# Side-chain swaps in a nanobody against an Acinetobacter dehydratase

The target was the 3-hydroxymyristoyl/3-hydroxydecanoyl-(acyl carrier protein) dehydratase from Acinetobacter, and the binder was a 118-residue nanobody. Every structure and binding effect described here was computed, not measured.

Target: MSAYIPHSNLIKSNDQQFLFSARLDAGLKAFAGHFPNCPVFPGVAQIAMVKAIVEEHFANFQDLEKIEQLRFQGFIFPEQDIFIQIEPQDHSIQFKVSNAMQEPLASGRMMFKTQLAAQSTMSTQHASSQELMH

Starting nanobody: EVQLQASGGGLVQPGGSLRLSCAASGITGRITAMSWYRQAPGKQREVVATINSNGGTYYQDSVEGRFTISRDMAKNTVYLQMNSLKPEDTAVYFCNAFVPGEPPKGYWGQGTQVTVSS

In silico complex, binder last:
């Protein structure tokens, strides 16, 4: 079954930075219709790819609100290897997409809703052991 | 308690081979990637190879073709077969297990010394 976006593999991580790689298999559905005789990985698919990494690996970042400073700086083609650097912060994730020569292809900052709803219910901040058992 | 037990290091001549192993225990989440890193004296720790749960691998350029990373999923154990060893491969080798979550967490082993010398 053809996937819409590539699977991403973790390469390395430290306390602040996580590096993933992906191979843009020509059979990816995101290339369909984009475009005859000149397939390009579209910007919406690039965003979907980064969001999928966040959802799979960074569960504390939920409810994406917006993306700031979004830049698409180069085209991404079939059979290309790309690298996705993720740098999480308090309520945001900085991402940078590059090729194998470390040239920039895309970048931006994903902004997530704060955990203020949990904070605004502060009477439950030290949830009972019953909640921990659920 | 979480433990990553790395073994298999030692002294070997240039051109020789070693096989490192690292068994992970006490981890309650899914391990989605396991890696080998190395650190030579006075240098920053650097990734050598990573294997993801889907089988995808990454190798540092300087070791590709000489080193092979593999995983026994039933034993939560990662291996590094190191062939054609060179003096520049001399380092302490550390294993790492990555568990996604809130927050994501990387667990480190204590390391095993590899020395490539005449």
């Amino acid at each position: 079954m053809s996937a819409y976006i590539p699977h991403s593999n973790l390469i390395k991580s430290n306390d602040q930075q996580f590096l993933f790689s992906a191979r843009l298999d020509a059979g990816l559905k995101a290339f369909a219709g984009h475009f005859p005789n000149c397939p390009v990985f579209p910007g919406v698919a690039q965003i979907a790819m980064v969001k999928a990494i966040v959802e799979e690996h960074f569960a504390n970042f939920q409810d994406l609100e917006k993306i700031e400073q979004l830049r698409f700086q180069g085209f991404i083609f079939p059979e290309q290897d790309i690298f996705i650097q993720i740098e999480p912060q308090d309520h945001s994730i900085q991402f940078k997409v590059s090729n194998a020569m470390q040239e920039p292809l895309a970048s931006g900052r994903m902004m997530f809703k704060t955990q203020l709803a949990a904070q605004s219910t502060m009477s439950t901040q030290h949830a009972s052991s019953q909640e921990l058992m659920h | 308690e979480v433990q990553l037990q790395a073994s298999g290091g030692g002294l070997v001549q240039p051109g020789g081979s070693l096989r490192l192993s690292c068994a992970a225990s006490g981890i309650t989440g899914r391990i989605t990637a396991m890696s080998w890193y190395r650190q030579a004296p006075g240098k920053q720790r650097e990734v050598v190879a990573t294997i993801n749960s889907n089988g995808g691998t990454y190798y540092q350029d300087s070791v590709e073709g000489r080193f092979t990373i593999s995983r026994d999923m039933a034993k939560n154990t990662v291996y590094l077969q190191m062939n054609s060893l060179k003096p520049e491969d001399t380092a302490v080798y550390f294993c790492n297990a990555f568990v996604p979550g809130e927050p994501p967490k990387g667990y480190w082993g204590q390391g095993t010394q590899v020395t490539v010398s005449s």

The site covered the target's N9–N14 stretch and F18, mostly strand, plus a helix end and loop at E56–N60. Numbering is sequential along each chain, not an antibody scheme, and all swaps were in the nanobody.

## 1. Y58E/P104V

Y58 in CDR2 lay against target I11, and P104 in CDR3 against target F18 and F58. The variant was predicted to fall far below the starting design. It had no reliable pose. Both swaps removed rings from hydrophobic contacts, so either could have been responsible.

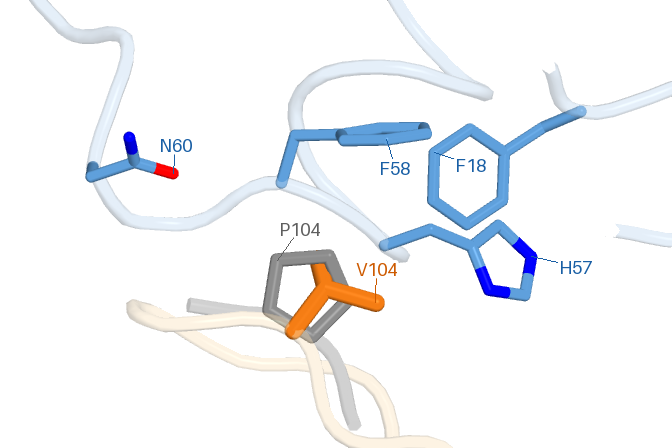
P104V overlaid on the earlier pose near target F18, H57, F58 and N60, with the old side chain gray, the new one orange and target residues blue. These views use one predicted model apiece and draw its polar contacts as dashes; only those that persist from model to model count as bonds in the text.

## 2. G101F

G101 in CDR3 made a backbone-to-backbone hydrogen bond with target A59. Modeling suggested that phenylalanine greatly loosened binding, and the complex became uncertain. That close approach may need glycine's small size or its unusual backbone angles.

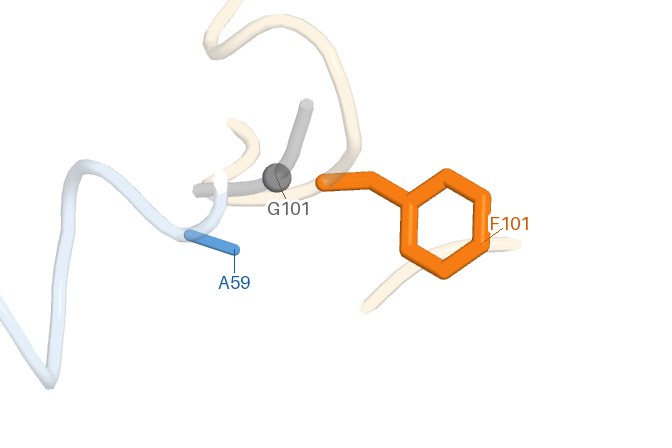
G101F overlaid on the earlier pose beside target A59.

## 3. A33I/E102S

A33 in CDR1 touched target L10, while E102 in CDR3 rested on target N60. This variant performed much worse in the prediction than the starting design. No dependable pose emerged. Isoleucine may have crowded L10, but its effect could not be separated from serine's.

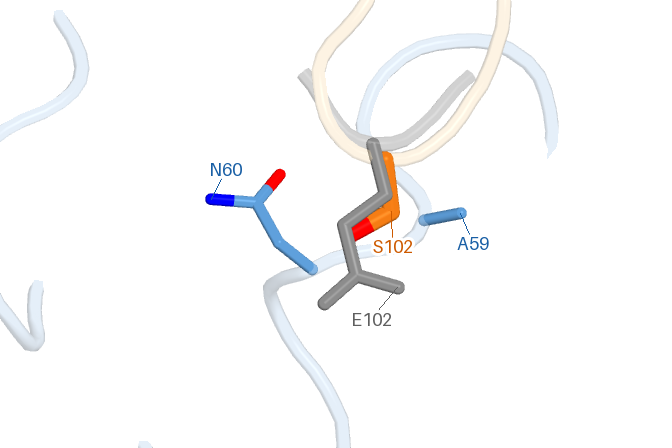
E102S overlaid on the earlier pose near target A59 and N60.

## 4. N54F

N54 in CDR2 hydrogen-bonded to target H7 and N9 and also leaned on H7. The swap left the predicted hold much looser, with no trustworthy placement. A phenyl ring cannot replace an amide's hydrogen bonds, which probably mattered here.

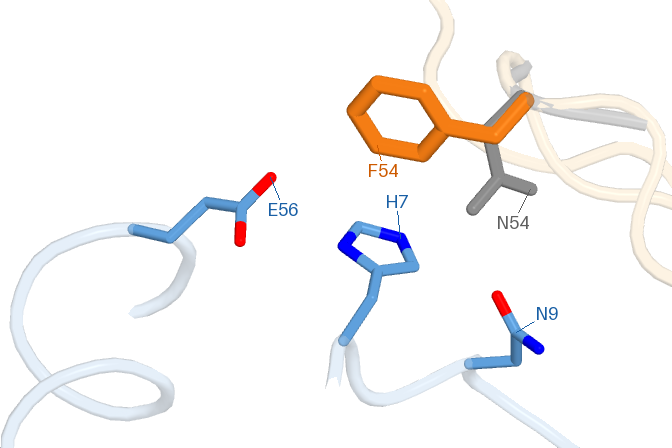
N54F overlaid on the earlier pose near target H7, N9 and E56.

## 5. F98W

F98 in CDR3 nestled among target L10, F18 and H57. Tryptophan was predicted to underperform the starting design. The pose was uncertain, perhaps because the fused rings were too wide for this space.

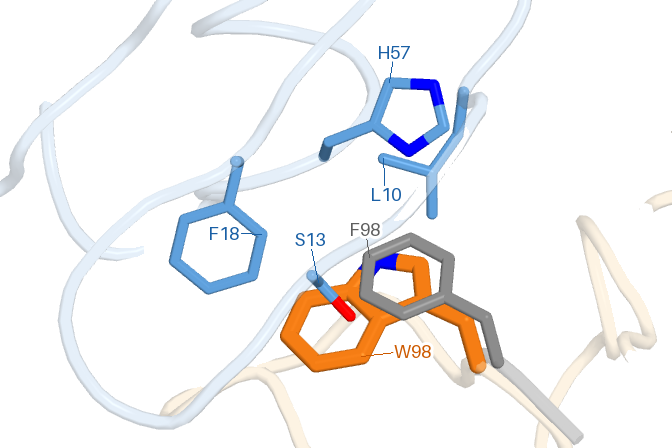
F98W with target L10, S13, F18 and H57.

## 6. N54R/G56S

In CDR2, N54 bonded to target H7 and N9, and G56 only grazed N9. The model pointed to far weaker binding and could not settle on a complex. Arginine can donate hydrogen bonds but may have been too long to stand in for asparagine. Serine could also have contributed.

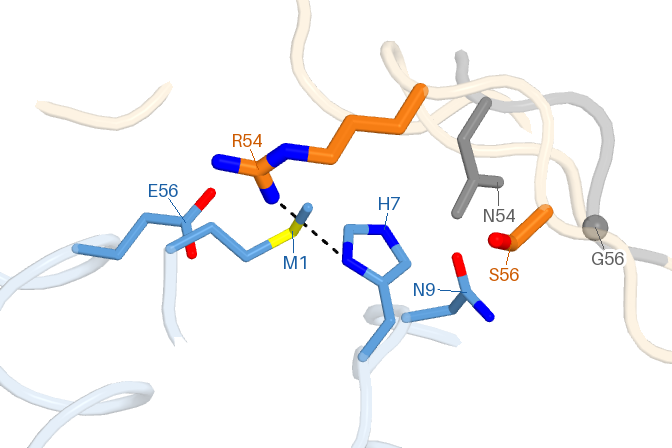
N54R/G56S with target M1, H7, N9 and E56.

## 7. T32D/Y58R

T32 in CDR1 brushed target H57, and Y58 covered target I11. The computed performance was far below that of the starting design, again without a credible pose. Charged residues may be poor partners for I11, although neither charged swap at 58 was tested alone.

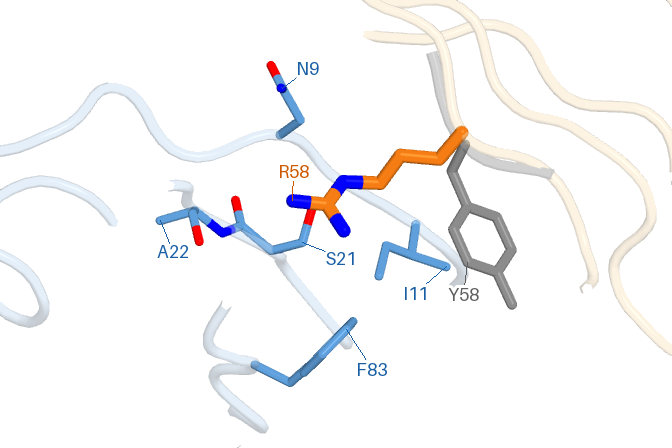
Y58R overlaid on the earlier pose near target N9, I11, S21, A22 and F83.

## 8. G106N

G106 in CDR3 had no consistent contact with the target. Asparagine made the predicted hold tighter, and this became the best design so far.

N106 lay against target S13 and hydrogen-bonded to it. A short polar side chain suits a nearby serine, and the added contact probably explained the gain. Elsewhere, N54 stopped leaning on target H7.

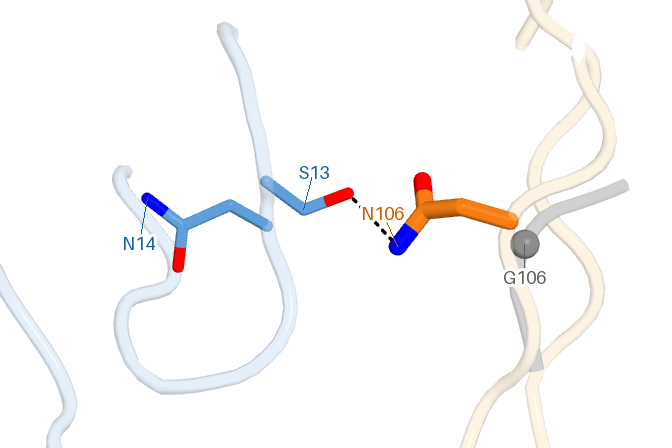
G106N with target S13 and N14.

## 9. N54I/G101V

With N106 carried forward, N54 still bonded to target N9, and G101 to the backbone of target A59. The variant was predicted to trail the best design so far by a wide margin. Its placement was unreliable. Isoleucine lacks a polar group and valine restricts the backbone, and both positions had already tolerated a single swap poorly.

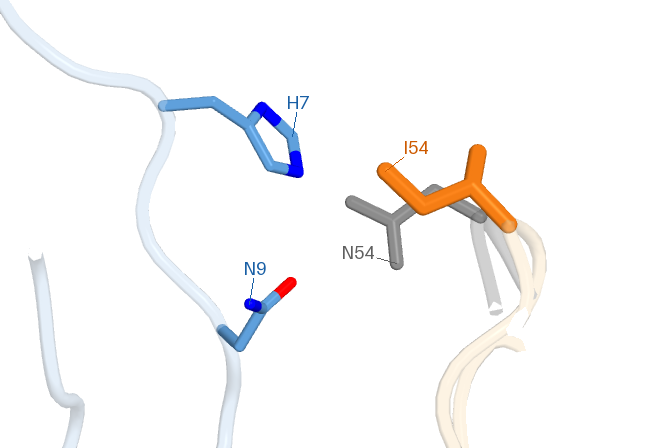
N54I overlaid on the earlier pose near target H7 and N9.

## 10. P103S

P103 in CDR3 made no lasting target contact. The modeled complex suggested weaker binding than for the best design so far. Serine made no lasting contact either, so the contacts did not explain the loss. Proline may have been stiffening the loop.

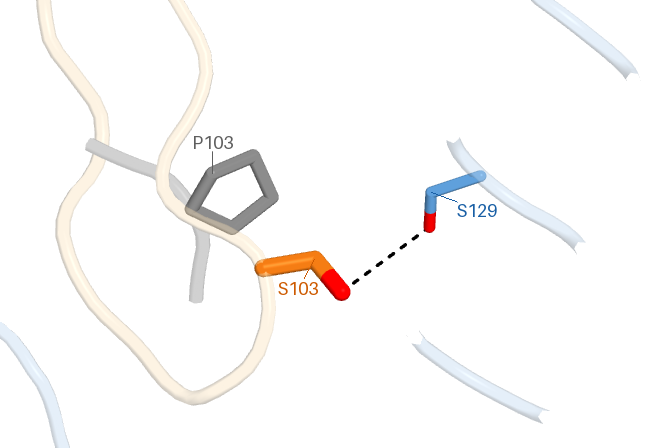
P103S with target S129.

## 11. Y58W/E102G

Y58 sat on target I11, and E102 now lay against both A59 and N60 of the target. This variant did far better in the prediction and became the best design so far, keeping both swaps alongside N106.

W58 still covered I11, while G102 only skimmed A59 and N60. The larger ring may have packed better, or glycine may have let CDR3 settle more comfortably. Neither swap was isolated.

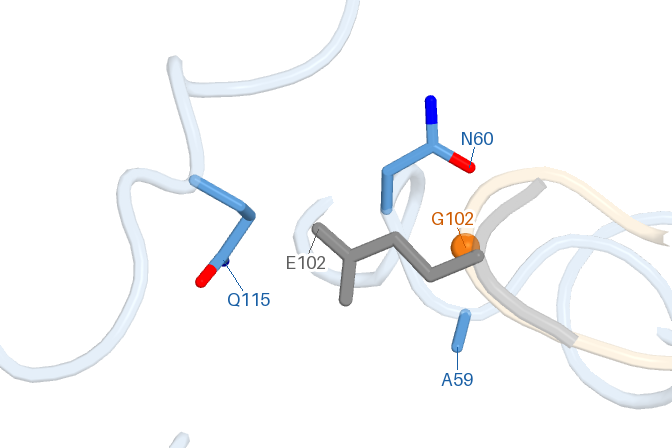
E102G with target A59, N60 and Q115.

## 12. N52T/G101L

N52 in CDR2 touched target N9 and hydrogen-bonded to the backbone of target L10. G101 now had backbone bonds to target H57 as well as A59. The swaps left the expected hold far looser than in the best design so far, and no convincing pose remained. Threonine may have been too short to reach L10, and leucine may have crowded the backbone pairing.

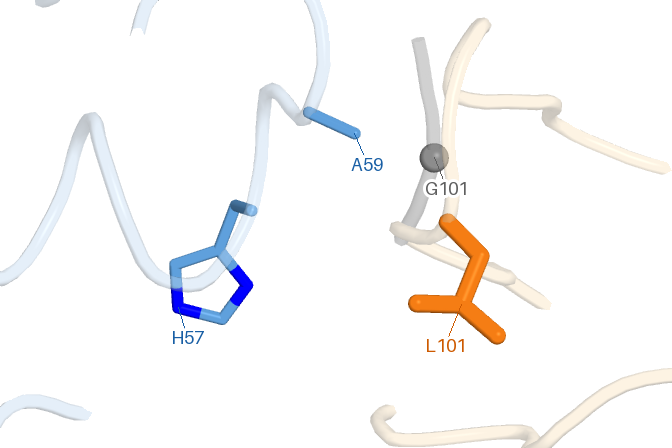
G101L overlaid on the earlier pose near target H57 and A59.

## 13. P103S

P103, now following G102, lightly touched target N60. In this background, serine was predicted to fall far short of the best design so far, and the pose became uncertain. So light a contact hardly explained that. With glycines at 101 and 102, the loop may have depended more on proline's rigidity.

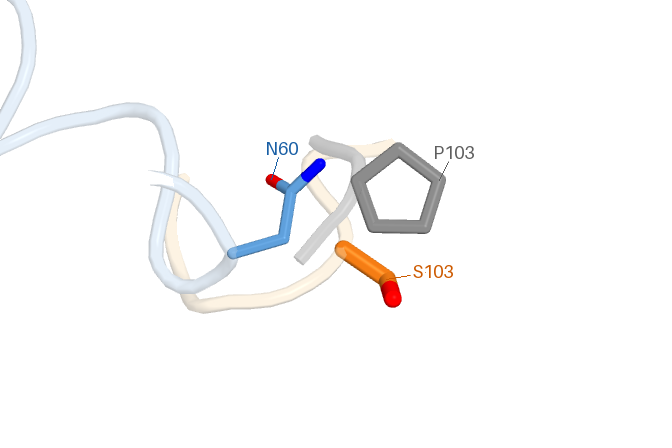
P103S overlaid on the earlier pose beside target N60.

## 14. G102L

G102 was only just in contact with target A59 and N60. The model indicated much weaker binding than for the best design so far.

L102 did pack against N60, but the nanobody shifted. G101 lost its backbone bond to A59, and F98 lost a contact it had acquired with target S13. The new packing apparently cost more than it returned. Since glutamate had also fared worse than glycine, though in a paired comparison, this position seemed to prefer little bulk.

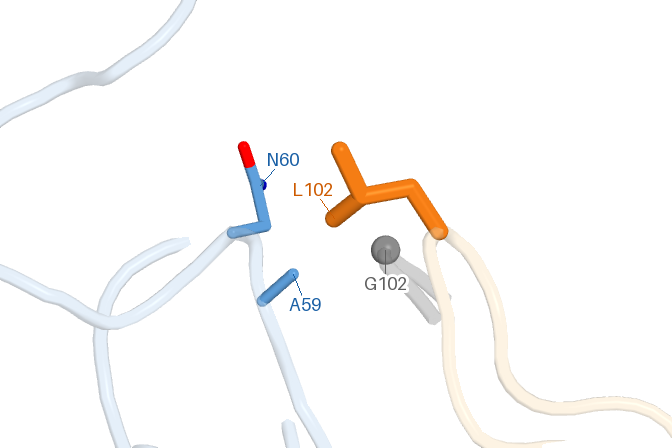
G102L with target A59 and N60.

## 15. W58Y/F98Y

W58 rested on target I11, and F98 lay among target L10, S13, F18 and H57. The variant was computed to outperform the best design so far and replaced it.

The restored Y58 kept the I11 contact. Y98 retained phenylalanine's packing and added a hydrogen bond to H57, presumably through its hydroxyl. That bond was a plausible source of the gain, though the swaps came together. Tryptophan at 58 was evidently dispensable in this combination.

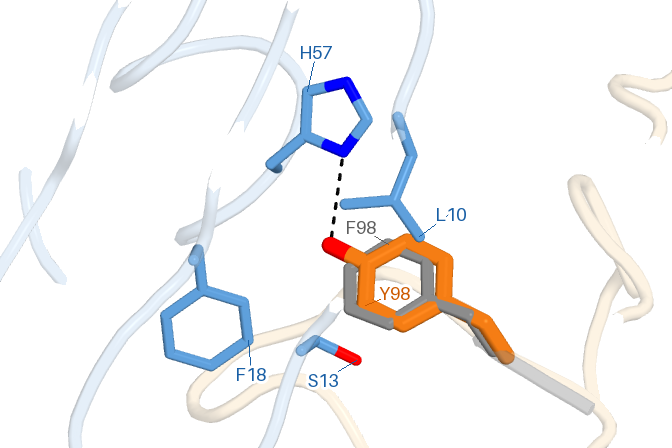
F98Y with target L10, S13, F18 and H57.

## 16. N52H/P104W

N52 touched target N9 and bonded to the L10 backbone, while P104 sat against target F18 and F58. These swaps left the predicted hold much looser than in the best design so far, with no secure pose. Histidine may have misplaced the hydrogen bond, or tryptophan may have overfilled the space and removed proline's constraint.

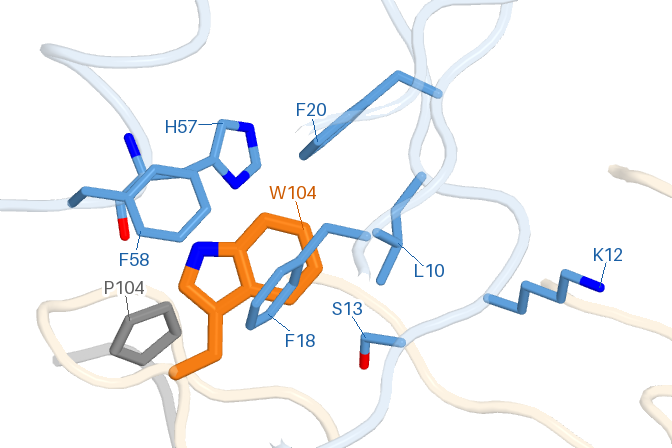
P104W overlaid on the earlier pose near target L10, K12, S13, F18, F20, H57 and F58.

## The resulting design

Variant 15 was the best overall, differing from the start by F98Y/E102G/G106N. It was predicted to bind far better than the starting nanobody, with a confidently modeled interface.

Final nanobody: EVQLQASGGGLVQPGGSLRLSCAASGITGRITAMSWYRQAPGKQREVVATINSNGGTYYQDSVEGRFTISRDMAKNTVYLQMNSLKPEDTAVYFCNAYVPGGPPKNYWGQGTQVTVSS

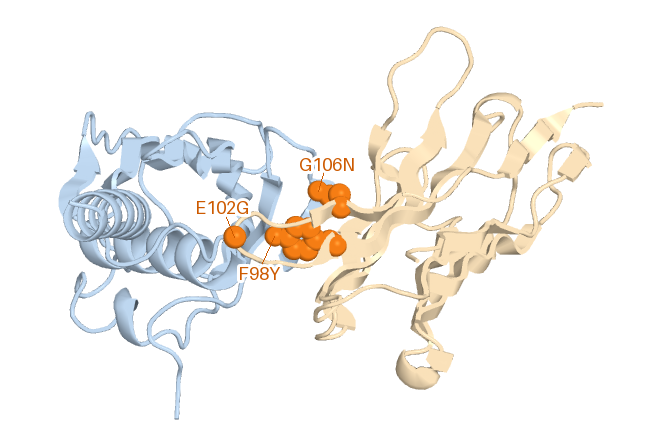
The final complex, with the target pale blue, the nanobody pale orange and the side chains that differ from the start as orange spheres.

## What this target wants

Along the target strand, the predictions favored short polar side chains: binder N52 bonding to the L10 backbone, N54 to N9, and N106 to S13. Target I11 suited an aromatic partner at binder position 58, either tyrosine or tryptophan. Binder A33 touched L10, and its only replacement came in a losing pair. Binder Y37, V47 and T50 supplied further contacts along I11–S13 but were never varied.

In CDR3, the predictions favored a single aromatic ring at 98, with tyrosine able to pack among target L10, S13, F18 and H57 while bonding to H57. They also favored glycine at 101 for backbone pairing with H57 and A59, glycine at 102, and proline at 103. Binder P104 covered target F18 and F58, and the untested P100 touched H57.

The swaps to avoid, by these predictions, were bulky residues at 101 or 102, tryptophan at 98, serine at 103 and a hydrophobic residue at 54. Charges at 58 and replacements of N52 or P104 also looked unfavorable, though that evidence came only from paired swaps.